The target was superoxide dismutase, with this sequence: MNSMILHELYFDGLGAEGEADRALREALARDFGSVDRWRTEFVAMGKAMGGGSGRVLLLTYSHRDRKLVNQWAADHTHSVAGATPILALDMYEHSYHLDYGAAAAKYVDAFMENINWTNVARLHQAHAR

The starting minibinder had this sequence: DENKRVLRWLLAHVRRIRREVAAAGDSPSARRAIRGDDALRDELESALRRPSVDDASAKEIIAKILKGMKEIGPDAIIAIYYN

All structures and effects on binding described here were computed from models of the complex, not measured.

The variant with L to K at position 10 was predicted to lose affinity. L10, in the binder's first helix, had rested against target Y107, whereas the lysine could not be placed reliably. A charged side chain probably suited this aromatic surface poorly, and the starting design remained the current lead.

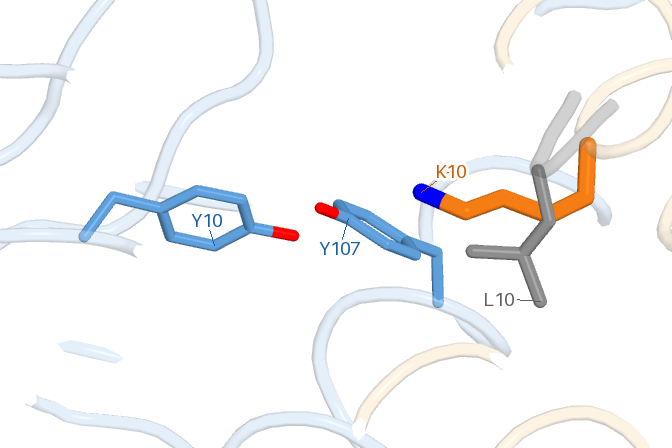
L to K at position 10, with the old side chain in gray, the new one in orange, and target Y10 and Y107 in blue. Each close-up shows one of several predicted models, with close polar atoms joined by dashes; the text goes by what most predictions agree on, which may be fewer bonds.

R to Q at position 5 improved predicted binding and was carried forward. This first-helix residue gave up a salt bridge with target D99 and lay against target Y100 instead, suggesting that the ion pair had been worth little.

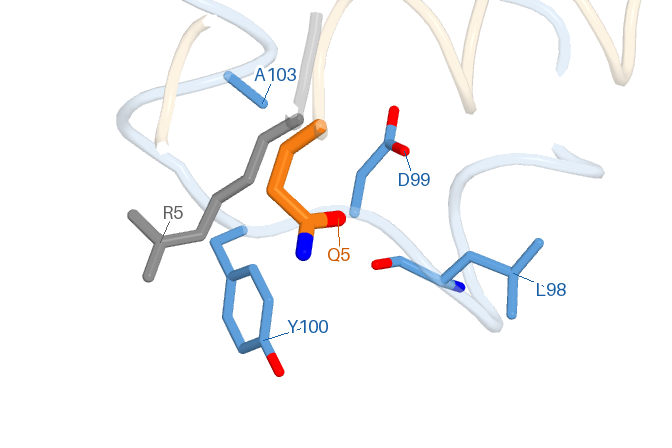
R to Q at position 5, with target L98, D99, Y100 and A103.

With I to K at position 77 and Y to W at position 81, computed affinity declined relative to the current lead. In the binder's third helix, I77 had fitted against target M4, H7, E8 and F11; lysine traded most of this packing for salt bridges with E8 and D12. Tryptophan met target I5 but lacked the tyrosine's hydrogen bonds to S3 and H7, and binder Y82 left target M4. Either replacement could have been responsible.

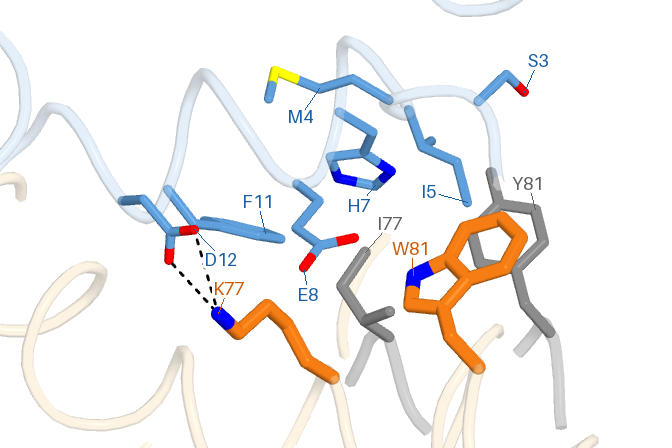
I to K at position 77 and Y to W at position 81, with target S3, M4, I5, H7, E8, F11 and D12.

The variant with Q to Y at position 5 and Y to S at position 81 lost modelled affinity. Y5 lay against target Y100, as the glutamine had. S81 only grazed target M4 and made no hydrogen bonds to S3 or H7, while binder Y82 again lost M4. The contacts pointed to position 81, although the pair did not isolate it.

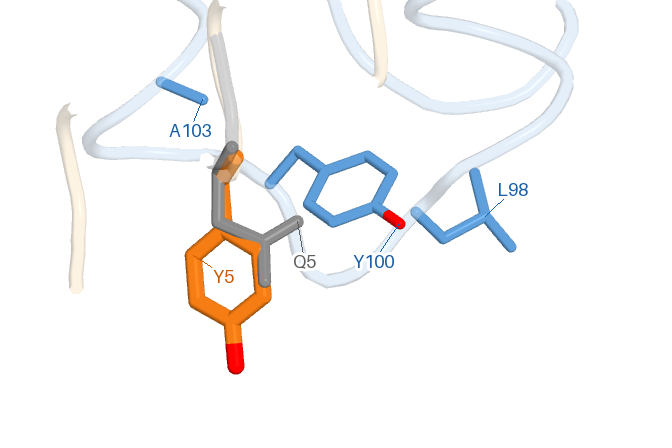
Q to Y at position 5, with target L98, Y100 and A103.

A to L at position 63, together with I to L at position 77, was expected to impair binding. In the third helix, L63 gained packing against target A110 and N114, but L77 no longer reached target M4, and binder M69 lost target Y10. The losses may have outweighed the gains.

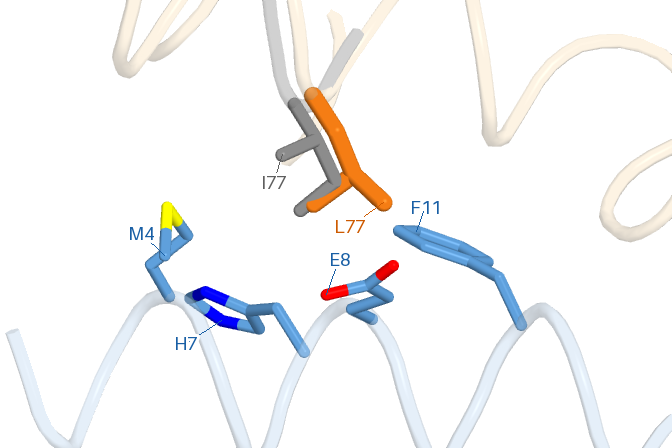
I to L at position 77, with target M4, H7, E8 and F11.

With L to F at position 66 and K to R at position 70, computed affinity rose above that of the current lead, and both third-helix replacements were kept. Leucine had touched target L14 and N114; the phenyl ring also reached Y107, A110 and F111, apparently filling a largely nonpolar hollow. R70 preserved the lysine's contact with target L14 and added a salt bridge to E17. Both could have contributed.

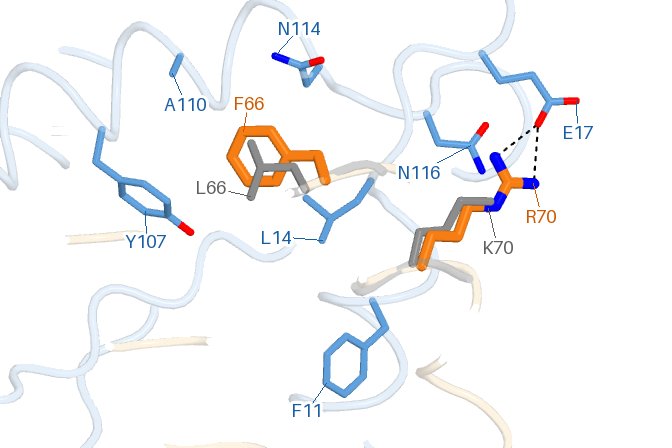
L to F at position 66 and K to R at position 70, with target F11, L14, E17, Y107, A110 and N114.

The variant with R to M at position 8 gained predicted affinity and became the current lead. Neither side chain at this first-helix site made a lasting contact with the target. Elsewhere, binder V6 lost target Y107 and binder R16 lost a hydrogen bond to target H7, so the contacts did not explain the gain.

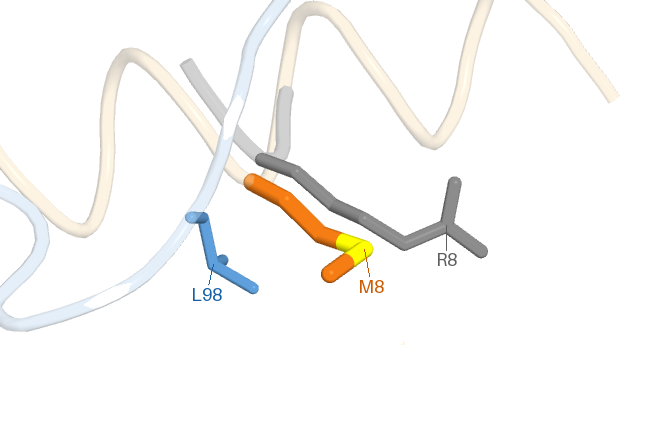
R to M at position 8, with target L98.

W to I at position 9, combined with I to F at position 17, improved modelled binding, and both first-helix replacements were retained. I9 kept the tryptophan's contacts with target A103 and Y107 but gave up Y100 and A104. F17 spread across target H7, Y10 and F11, where isoleucine had met only F11. Broader aromatic packing was a plausible cause, but the two effects were not separated.

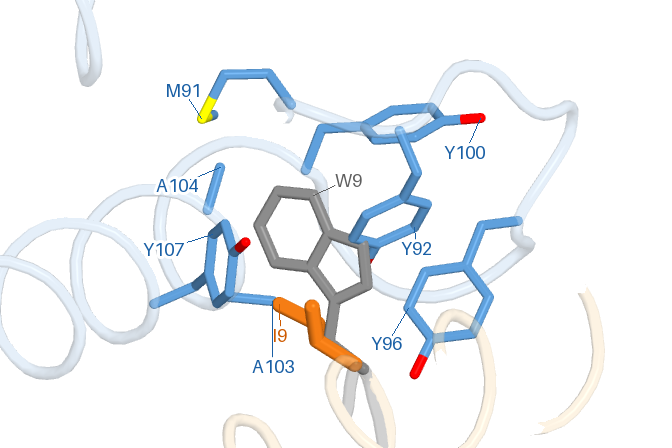
W to I at position 9, with target Y96, Y100, A103, A104 and Y107.

With Y to S at position 81 alone, computed affinity fell far below that of the current lead. Serine still touched target M4, but the hydrogen bonds to S3, H7 and the M4 backbone disappeared, as did the packing of binder Y82 against M4. A hydroxyl group apparently needed the reach of the tyrosine ring to be useful here.

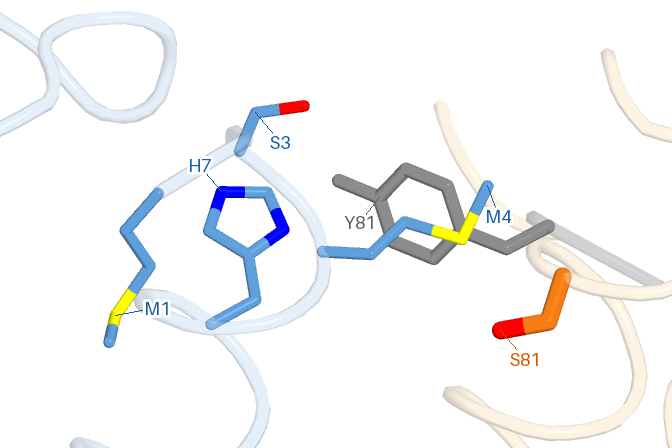
Y to S at position 81, with target M1, S3, M4 and H7.

The variant with D to Y at position 37 was predicted to gain affinity and became the current lead. In the second helix, aspartate had no stable partner on the target, and tyrosine merely brushed target F11. Binder E20 gained a hydrogen bond to target H7, while binder I62 and M69 lost packing. The benefit may have been indirect, as the contacts offered no clear explanation.

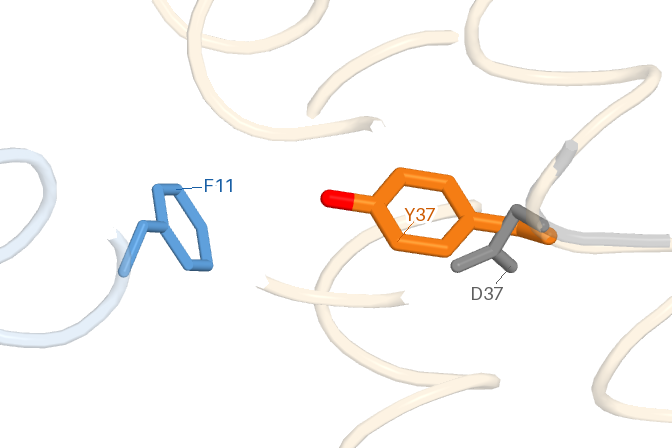
D to Y at position 37, with target F11.

I to Y at position 9 made little difference to predicted binding, so isoleucine stayed. It had contacted target Y96, A103 and Y107. Tyrosine exchanged Y96 for H94 and A104 and formed hydrogen bonds to the target backbone at M91 and Y92. The cost of stripping water from these polar groups may have offset the new bonds.

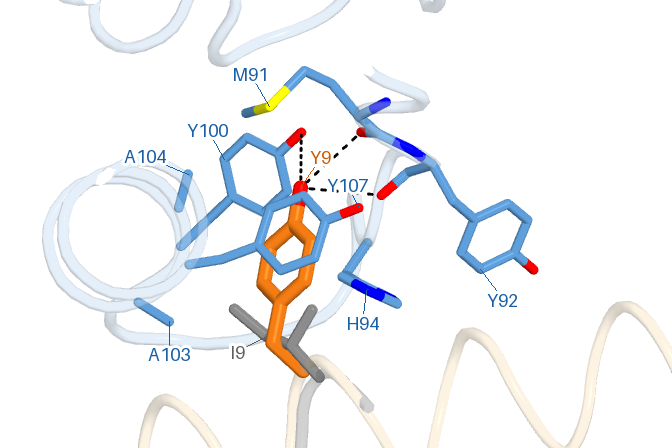
I to Y at position 9, with target M91, Y92, H94, A103, A104 and Y107.

With F to L at position 17, computed affinity declined relative to the current lead. Leucine retained target F11 but lost H7 and Y10. Since both side chains are hydrophobic, the size and flat face of the ring probably mattered.

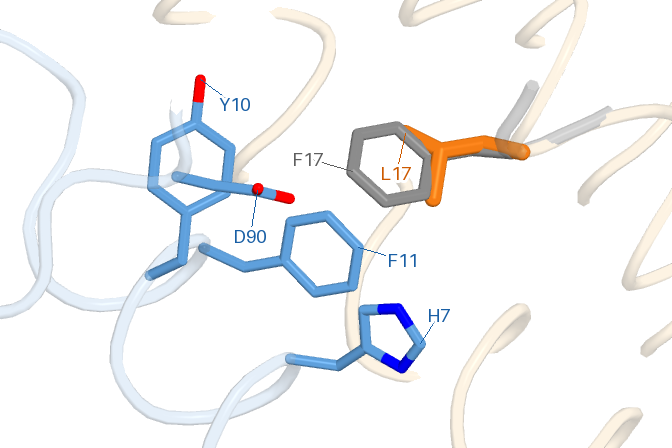
F to L at position 17, with target H7, Y10, F11 and D90.

The variant with E to Q at position 2 roughly kept its predicted affinity and was not adopted. At the start of the first helix, glutamate had formed a salt bridge with target K106, which glutamine scarcely touched. This ion pair appeared dispensable.

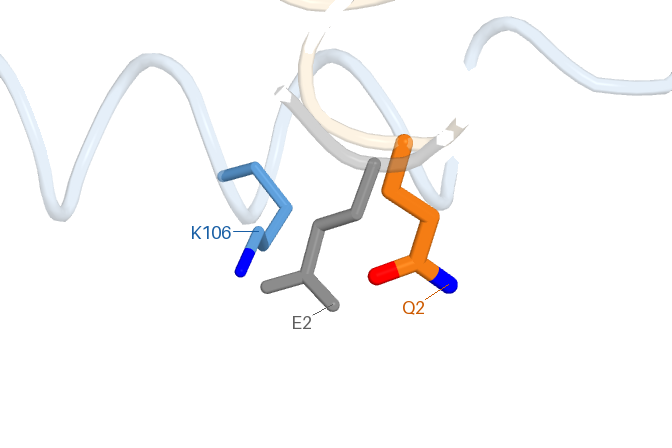
E to Q at position 2, with target K106.

F to G at position 66 severely impaired modelled binding. The ring's packing against target L14, Y107, A110, F111 and N114 gave way to faint contact with L14 and G15, and binder R70 lost its hydrogen bond to the L14 backbone. Glycine probably left a cavity and may also have loosened the helix.

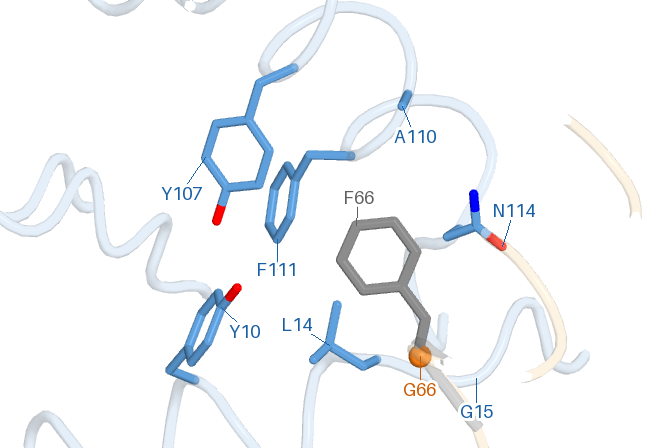
F to G at position 66, with target L14, G15, Y107, A110, F111 and N114.

With R to Y at position 70, computed affinity was on par with the current lead, which kept its arginine. Tyrosine lay against target D12 and L14, giving up the F11 contact, the hydrogen bond to the L14 backbone and the salt bridge to E17. Packing against L14, common to lysine, arginine and tyrosine, may have been sufficient.

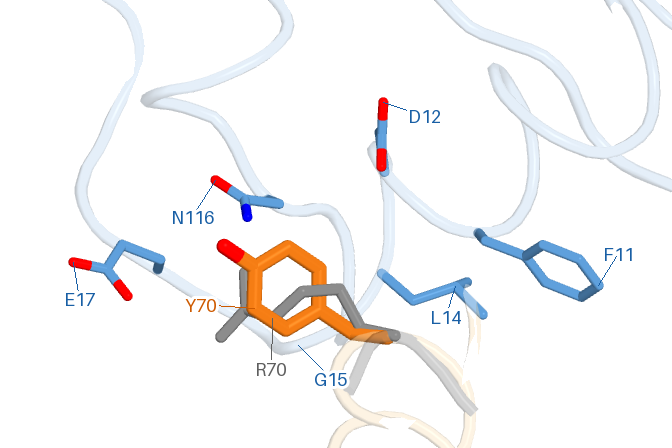
R to Y at position 70, with target F11, D12, L14 and E17.

The variant with A to N at position 12 and F to R at position 17 suffered a large loss of predicted affinity. Position 12, in the first helix, only skimmed the target, near Y92 and S95 before and E93 after. R17 kept target F11 and formed a salt bridge with E8 but lost H7 and Y10, and binder F66 lost target Y107. Given the leucine result, removal of the ring was the likelier cause, though N12 could have contributed.

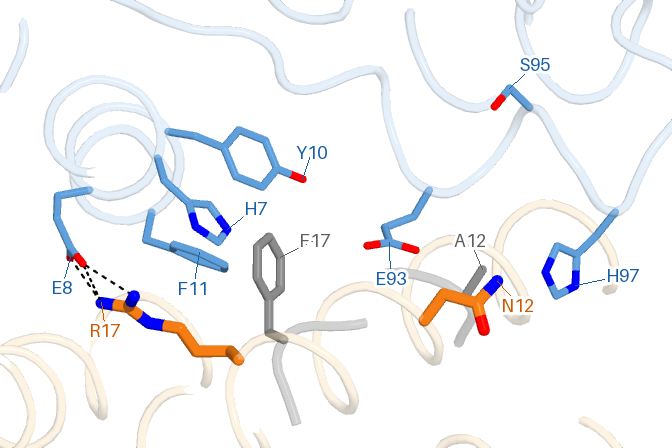
F to R at position 17 and A to N at position 12, with target H7, E8, Y10, F11, E93 and S95.

The best design overall carried the replacements that gave Q5, M8, I9, F17, Y37, F66 and R70. It was predicted to bind far better than the starting design, through an interface modelled with confidence.

Its sequence was: DENKQVLMILLAHVRRFRREVAAAGDSPSARRAIRGYDALRDELESALRRPSVDDASAKEIIAKIFKGMREIGPDAIIAIYYN

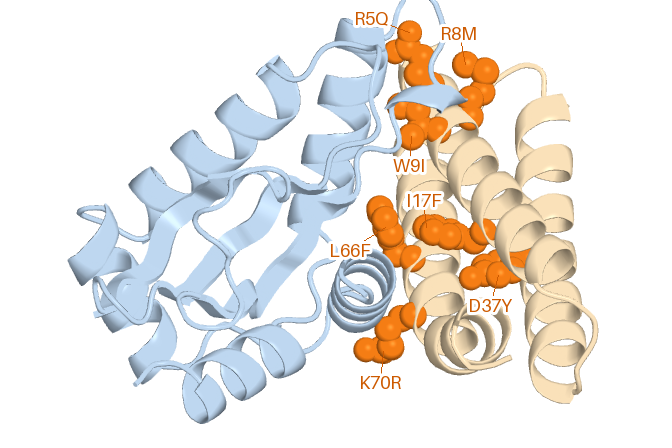
The final complex, with the target in pale blue, the binder in pale orange, and side chains that differ from the start as orange spheres.

Against this target, the predictions favored an interface carried by aromatic side chains at binder positions 17, 66 and 81. Phenylalanine at 17 covered target H7, Y10 and F11; phenylalanine at 66 sat among target L14, Y107, A110, F111 and N114; and tyrosine at 81 packed against target M4 while forming hydrogen bonds to S3 and H7. Aliphatic side chains supported them: leucine at 10 against target Y107, and isoleucine at 77 against target M4, H7, E8 and F11, although position 77 was changed only alongside others.

The models also preferred glutamine at 5, methionine at 8 and tyrosine at 37 to the charged residues they replaced, for less evident reasons. They tolerated glutamate or glutamine at 2, isoleucine or tyrosine at 9, and arginine or tyrosine at 70. They disfavored shrinking the aromatic anchors or placing charged side chains where nonpolar ones had packed, even when new salt bridges resulted.